# Side-chain swaps in a minibinder against a Pseudoclavibacter DUF222 protein

This site asks a binder to cover small and nonpolar side chains while accommodating the arginines around them, so shape and charge must be matched together. The target is a DUF222 domain-containing protein from Pseudoclavibacter, possibly just one domain of it, and the binder is a helical minibinder of 94 residues.

Target sequence: MSPDIVAARDALHIARLMRAEYLLGVNDAVLTIDDVIRSSRQPARSPLRRIQLRQLLMAQTGTGPKGADLTIERMFDLLELRRPPKRPTIAWLLDERAGGVRLRAFLDARTTSSEPPWPQWPYETTRGKSQ

Starting binder: DEAFIEELEEMVDNFRATLKEIKADDDISPDDIIDLAWSAGWVFEQTLEKAYDRDGGDDIEEFVNRLYSKLDDILSDYSDRVDDDDDDDDDDDD

Predicted complex (target, then binder):
Amino acid sequence: MSPDIVAARDALHIARLMRAEYLLGVNDAVLTIDDVIRSSRQPARSPLRRIQLRQLLMAQTGTGPKGADLTIERMFDLLELRRPPKRPTIAWLLDERAGGVRLRAFLDARTTSSEPPWPQWPYETTRGKSQ
Amino acid sequence: DEAFIEELEEMVDNFRATLKEIKADDDISPDDIIDLAWSAGWVFEQTLEKAYDRDGGDDIEEFVNRLYSKLDDILSDYSDRVDDDDDDDDDDDD
Repeated sequence: MSPDIVAARDALHIARLMRAEYLLGVNDAVLTIDDVIRSSRQPARSPLRRIQLRQLLMAQTGTGPKGADLTIERMFDLLELRRPPKRPTIAWLLDERAGGVRLRAFLDARTTSSEPPWPQWPYETTRGKSQ
Repeated sequence: DEAFIEELEEMVDNFRATLKEIKADDDISPDDIIDLAWSAGWVFEQTLEKAYDRDGGDDIEEFVNRLYSKLDDILSDYSDRVDDDDDDDDDDDD
């Protein structure tokens, strides 16, 4: 096995531990899922970008598989995606080509309030063209 | 400055070669191929950051930013190609 692949295997072990530590932090309410998303933008913590949104949501105490799936479905509905990803990750959420609309939709899908955060923040783009 | 840019370009070439080795290595579990590729990318990102902090200046910052963007594209394309080749039914994470 080449030295570069050996280094990648060592990094994979560390990356898996890092993801587990951050998810545990969410479960212990030491971190919010927004803290994890923000940390994943740093190069030293880029392995966090491989965390699936389902895993991230389920790390929260009180959120089970059905609650996480419902939140993700709401996010996809808000984005009007024709072919949503099967396992969206933080990397997918942060893709710069989307211009931030995925992150906004994820925030909106997570709200449990019966009132919108603002008066129908504009779903003027509800036509959902080419997504 | 030219020598530093050439060093960075060599690092990109070495990274591409590492991705080819990962895909070709029979001892690597198919389940690990994508994770291992992203971990190799993480090693590359940290190496690039250290090199830039040591020798980088304002006049090469644009070049370095393009390398980070290019790295993301390389890994995304690689992951997409690996997923297409496997074409297995995906299980839920439960």

All structures and changes in binding come from a computer model's assessment of predicted interfaces, not from measurement. Each variant is made from, and compared with, the best design so far, called the reference. Swapped residues always belong to the binder, and the residues they touch belong to the target.

## The middle of binder helix 2

Glu45Gly removes a helix 2 side chain that hydrogen-bonds to target Ser46. The modelled interaction gets much weaker, and no reliable pose is found. Glycine cannot make that bond and tends to loosen helices, and either effect could contribute.

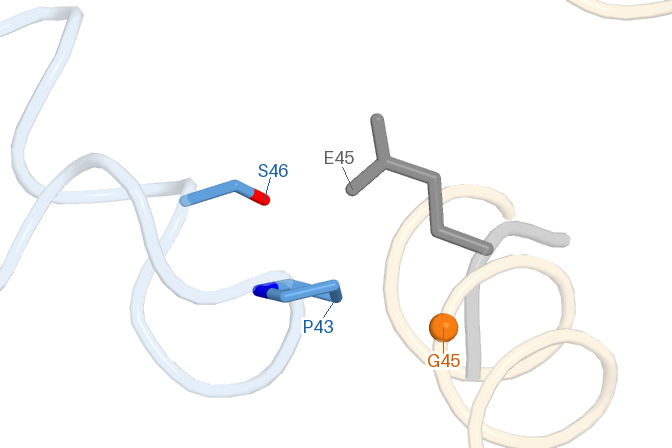
Glu45Gly laid on the reference pose near target Pro43 and Ser46, with the old side chain gray, the new one orange and target residues blue. Dashes in these pictures mark polar contacts in a single prediction; the text follows the consensus of the predictions, so the two can differ.

Trp38Asp/Trp42Ser/Asp90Leu replaces both helix 2 tryptophans and a helix 4 residue with no steady contact. Trp38 rests on target Arg50, while Trp42 lies against Ala11, Ile14, Ala15, Met18, Ala44 and Pro47 and hydrogen-bonds to the Pro43 backbone. The result is a large predicted loss, with no dependable placement. Small polar side chains probably cannot replace so much ring surface, although the swaps are not separated here.

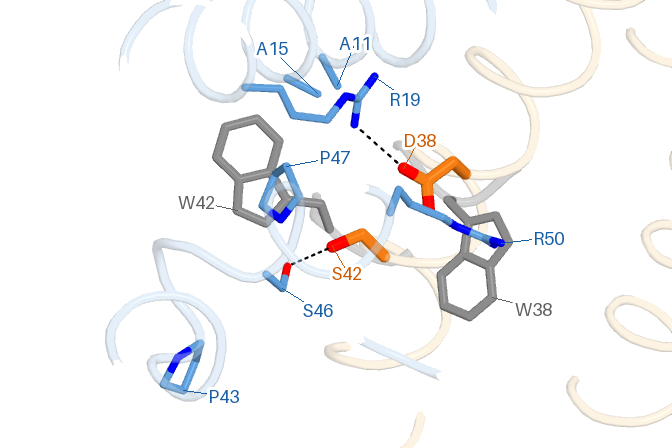
Trp42Ser and Trp38Asp with target Ala11, Ala15, Pro43, Pro47 and Arg50.

## Along the target's N-terminal helix

Glu21Arg/Asp32Glu/Asp35Gln alters a set of acids. Glu21, in helix 1, hydrogen-bonds to target Ser2 and touches Ile5. In helix 2, Asp32 and Asp35 form salt bridges with Arg16, and Asp35 also meets Leu12. The combination is predicted to weaken binding sharply, leaving the pose uncertain. A less negative binder may suit this arginine-rich surface poorly.

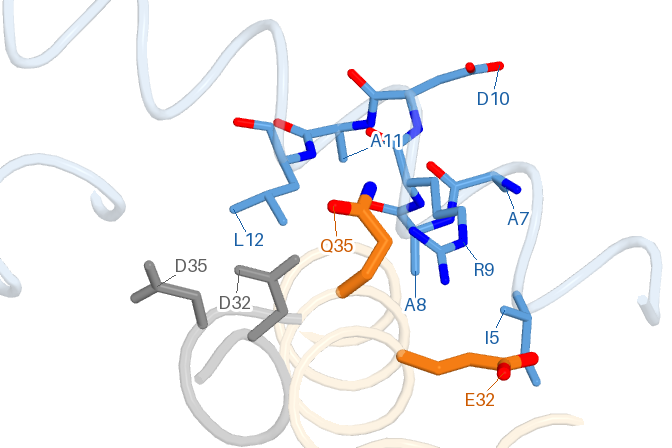
Asp35Gln and Asp32Glu laid on the reference pose near target Ala8, Arg9, Ala11 and Leu12.

Glu21Gln/Leu36Lys/Glu45Gln neutralizes the partners of target Ser2 and Ser46 and replaces a helix 2 leucine lying across Ala8, Arg9 and Leu12. It is predicted to be very damaging, and the model cannot place the binder with confidence. Lysine would bring positive charge into a largely nonpolar contact beside Arg9, though the glutamines may also matter.

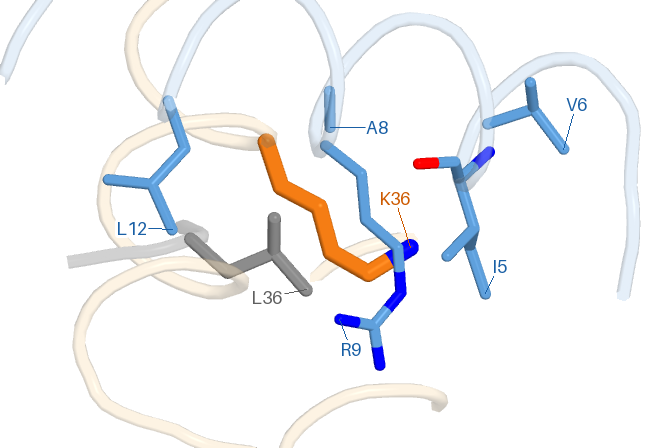
Leu36Lys laid on the reference pose near target Ala8, Arg9 and Leu12.

Asp35Trp/Ser39Met/Glu45Gln changes helix 2 where Asp35 meets target Leu12 and Arg16, Ser39 sits against Ala11 and Leu12, and Glu45 bonds to Ser46. A large predicted loss follows, without a settled pose. The bulkier residues may hold the helices apart, and tryptophan cannot keep the salt bridge.

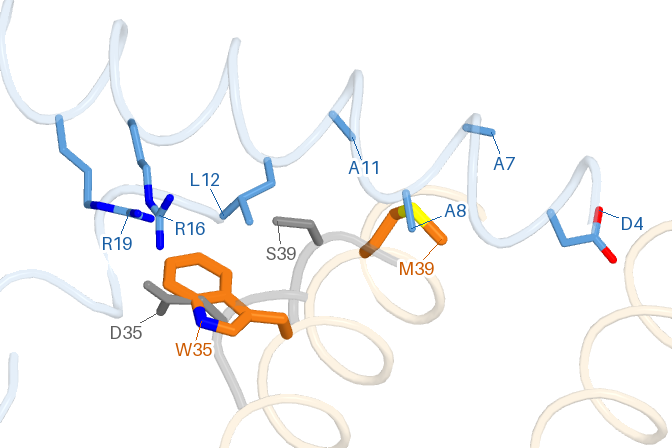
Asp35Trp and Ser39Met laid on the reference pose near target Ala11, Leu12 and Arg16.

Glu21Trp changes only the helix 1 residue that contacts target Ser2 and Ile5. The modelled interaction becomes far weaker, and no convincing pose emerges. Any nonpolar contact the ring might offer apparently fails to compensate for the carboxylate, whose charge or hydrogen bonding may help position this helix.

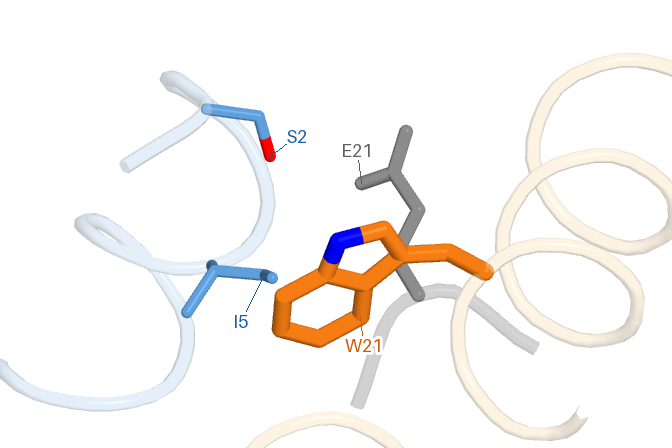
Glu21Trp laid on the reference pose beside target Ser2 and Ile5.

## Binder helix 3 and the neighboring helices

Asp72Gln lengthens and neutralizes a helix 3 residue that only grazes target Arg49. The swap is predicted to strengthen binding greatly, and this variant becomes the reference. Gln72 hydrogen-bonds to Arg49 and lies against it, suggesting that reach matters more here than opposite charge. Further contacts appear between binder Trp38 and target Ala91, binder Tyr68 and target Pro43, and binder Ser69 and target Glu96, so the binder seems to seat more fully.

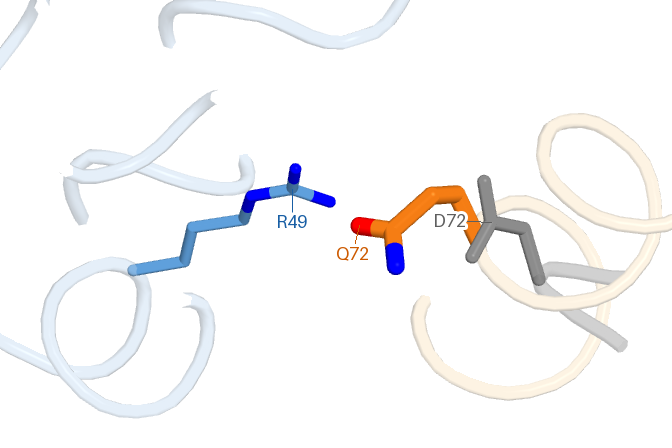
Asp72Gln beside target Arg49.

Trp42Ile keeps a hydrophobic residue at the helix 2 position spanning target Ala11, Ile14, Ala15, Met18 and the stretch from Pro43 to Pro47. The predicted loss is large, and the pose becomes unreliable. Like the serine tried earlier, isoleucine lacks both the broad ring and the NH that can bond to the Pro43 backbone, so hydrophobicity alone appears insufficient.

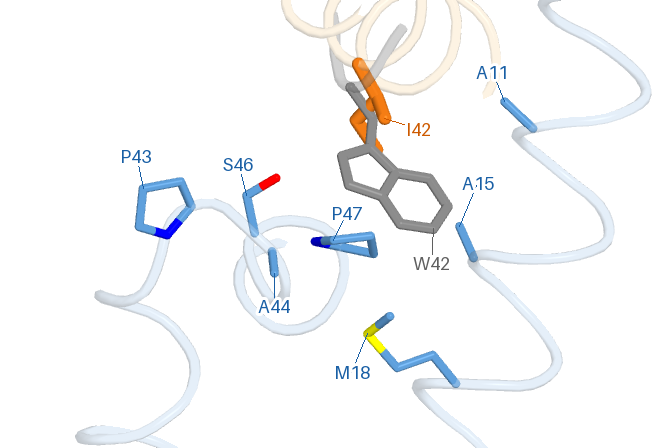
Trp42Ile among target Ala11, Ala15, Met18, Pro43 and Pro47.

Ile22Leu/Asp25Ser/Ser39Ala alters the helix 1 contact with target Ile5, a loop residue that brushes Met1, and the serine facing Ala11 and Leu12. Together the swaps are predicted to weaken binding severely, with no trustworthy pose. The changes are modest, and the contacts do not reveal which is responsible.

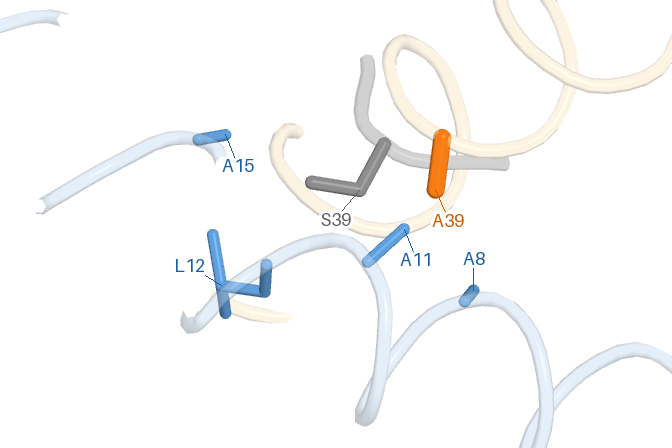
Ser39Ala laid on the reference pose near target Ala8, Ala11, Leu12 and Ala15.

Asp27Arg/Leu36Gln/Ser76Pro involves a loop residue just reaching target Arg9, the leucine now resting on Ala8 and Arg9, and a helix 3 serine at the fringe of Asp95 and Arg97. The modelled interaction gets much weaker and the placement is unresolved. Charge repulsion, lost nonpolar packing and a proline within a helix are all plausible causes.

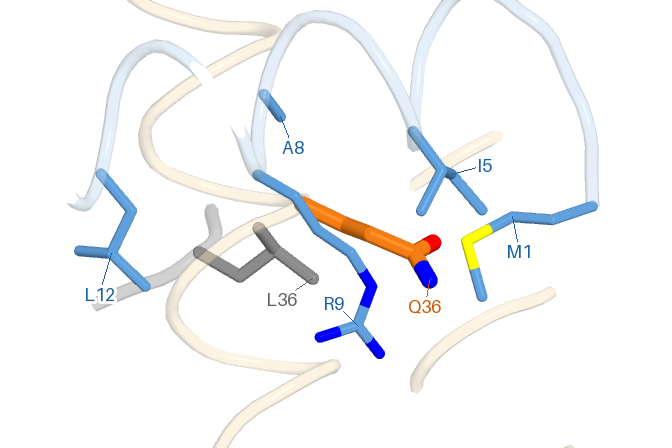
Leu36Gln laid on the reference pose near target Ile5, Ala8, Arg9 and Leu12.

Ser39Ala/Tyr68Phe/Asp73Arg removes hydroxyls from Ser39, which faces target Ala11 and Leu12, and from Tyr68, which rests on Pro43. It also reverses the charge of Asp73, in helix 3, which forms a salt bridge with Arg97 but lies close to the like-charged Asp95. The variant is predicted to be advantageous and becomes the reference, carrying Gln72 with it.

Ala39 and Phe68 keep their predecessors' nonpolar contacts, while Arg73 lies against Arg97 with neither the salt bridge nor the close approach of acids. Relieved repulsion or fewer hydroxyls to bury could explain the gain, but no single swap can be credited. Alanine's presence here suggests that the earlier loss with Ile22Leu/Asp25Ser/Ser39Ala owed more to the other swaps.

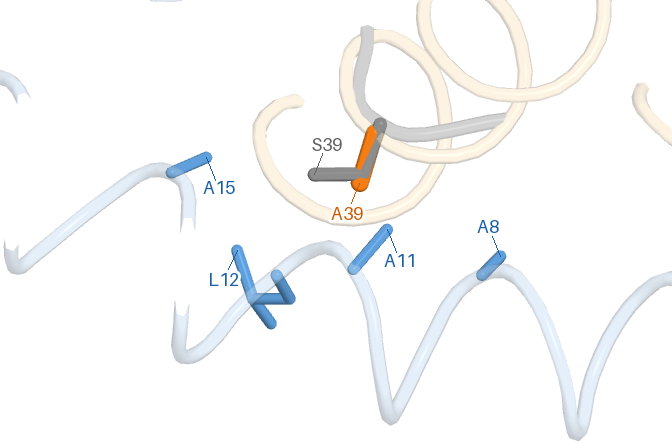
Ser39Ala facing target Ala8, Ala11, Leu12 and Ala15.

## Around target Pro43, Arg50 and the adjoining helix

Asn14Lys/Trp38Phe/Gln46Met shrinks the ring touching target Arg50 and Ala91, and changes residues in helices 1 and 2 that have no steady contact. The prediction is a large loss, with no well-defined pose. Trp38Phe is the natural suspect because it alters an existing contact, but indirect effects of the others cannot be excluded.

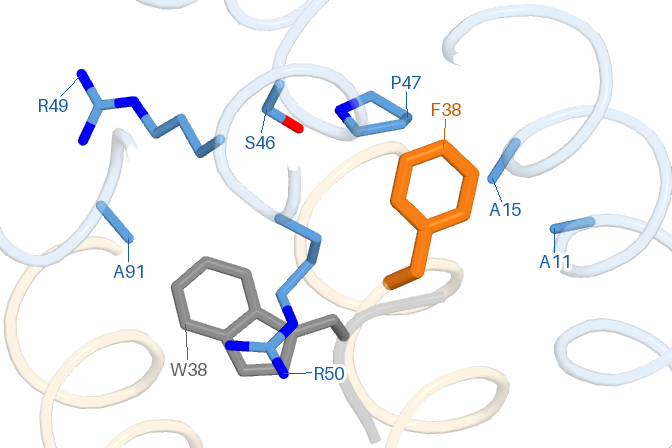
Trp38Phe laid on the reference pose near target Pro47, Arg49, Arg50 and Ala91.

Glu49Asp/Phe68Met/Asp77Asn changes both Glu49 (helix 2) and Phe68 (helix 3), which lie against target Pro43, and the helix 3 acid that forms a salt bridge with Arg97. The modelled interaction weakens greatly. The binder shifts, none of the new residues holds a steady contact, and Gln72 loses its packing on target Arg49. Loosening the grip on Pro43 and Arg97 together may let helix 3 slip.

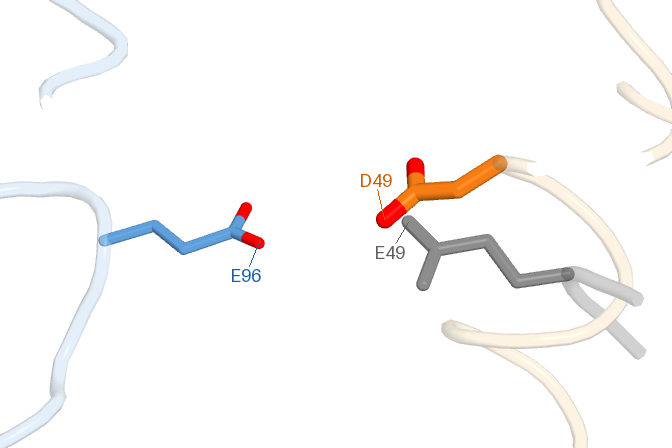
Glu49Asp near target Glu96, with the old binder laid on the new pose.

Glu21Gln/Ala39Leu/Glu49Tyr neutralizes the partner of target Ser2, enlarges the residue facing Ala11 and Leu12, and brings a ring to a position touching Pro43. It is predicted to be highly damaging, and no secure pose results. Leucine, like methionine before it, may be too large for position 39, though neither is tested alone.

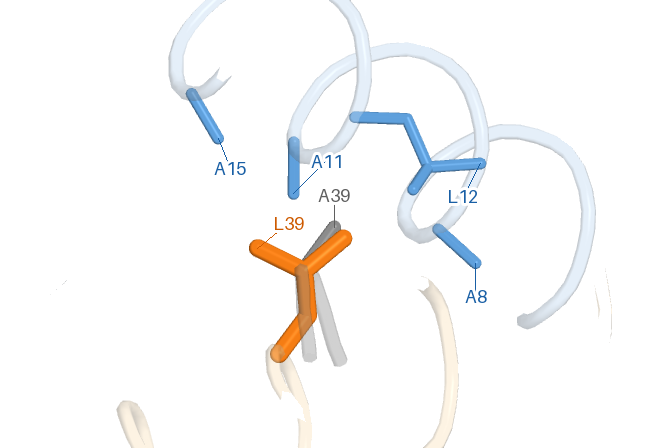
Ala39Leu facing target Ala8, Ala11, Leu12 and Ala15.

Phe68Leu replaces the helix 3 ring on target Pro43 with a branched aliphatic side chain. This single swap brings a large predicted loss. Leu68 makes only marginal contact with the proline. Tyrosine and phenylalanine both pack there, whereas leucine and methionine do not, which suggests that Pro43 is best covered by a flat aromatic face.

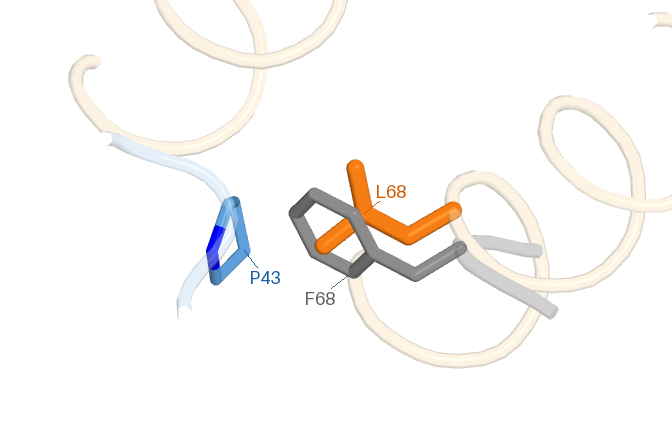
Phe68Leu beside target Pro43.

Glu21Gln/Asp77Ser/Ser79Asn removes the acids paired with target Ser2 and Arg97 and changes a helix 3 serine that scarcely reaches Arg50. Predicted binding is far weaker, and the pose is left in doubt. Losing polar anchors at separate edges of the interface is a plausible explanation, but their shares are unknown.

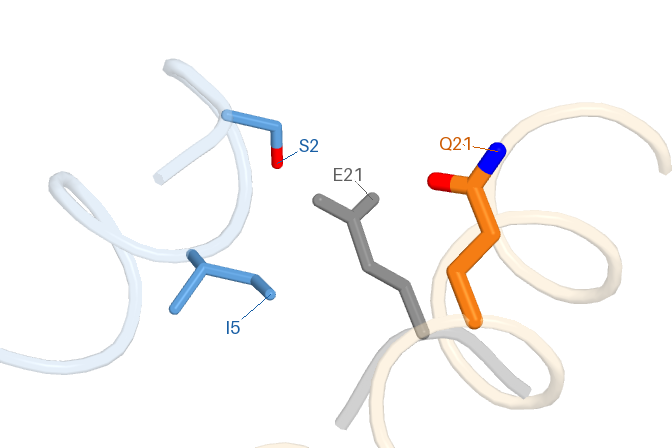
Glu21Gln laid on the reference pose beside target Ser2 and Ile5.

Trp38Phe, now alone, reduces the ring that meets target Arg50 and Ala91. It is predicted to weaken binding greatly, and the model finds no firm placement. This swap could therefore account for the earlier loss with Asn14Lys/Trp38Phe/Gln46Met. The larger indole is probably needed to cover the arginine while also reaching the alanine.

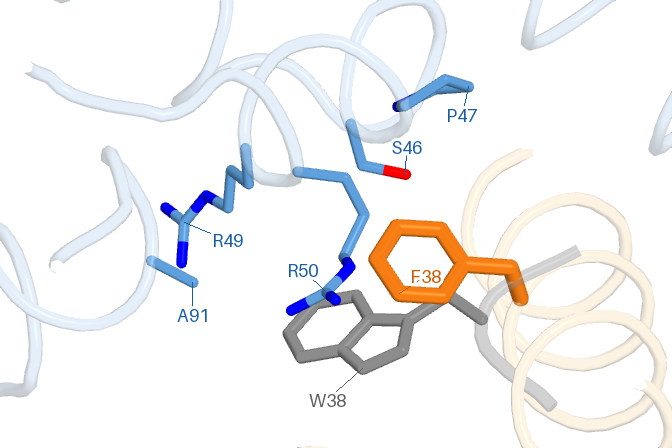
Trp38Phe laid on the reference pose near target Pro47, Arg49, Arg50 and Ala91.

## The whole interface

The best design carries Ser39Ala/Tyr68Phe/Gln72 and Arg73 changes, written in full as Ser39Ala/Tyr68Phe/Asp72Gln/Asp73Arg. Its modelled interaction is much stronger than that of the starting binder, and its interface is predicted with confidence.

Final binder: DEAFIEELEEMVDNFRATLKEIKADDDISPDDIIDLAWAAGWVFEQTLEKAYDRDGGDDIEEFVNRLFSKLQRILSDYSDRVDDDDDDDDDDDD

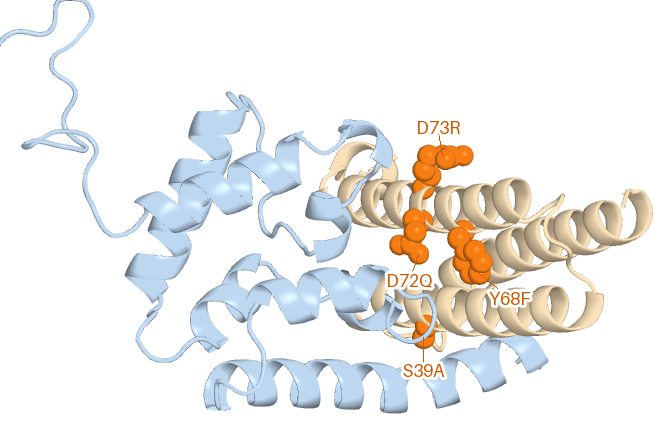
The final complex, with the target pale blue, the binder pale orange and side chains that differ from the start as orange spheres.

The predictions favor aromatic rings at the center of the binder's interface: Trp42 between the target's N-terminal helix and Pro47, Trp38 on Arg50 and Ala91, and Phe68 on Pro43. Single swaps support each of these, as they do a glutamine at position 72 that reaches target Arg49, and glutamates at positions 21 and 45 that bond to target Ser2 and Ser46.

Combined swaps suggest, less firmly, keeping binder position 39 small and Ile22 and Leu36 nonpolar against the target helix. They also favor acids at positions 32 and 35 for target Arg16 and at position 77 for Arg97. Position 73, near target Asp95, accommodates arginine, so an acid is not required beside every target arginine. The changes to avoid, on these predictions, are shrinking the rings, crowding target Ala11 and Leu12, stripping the anchoring acids, and placing glycine or proline in the contacting helices.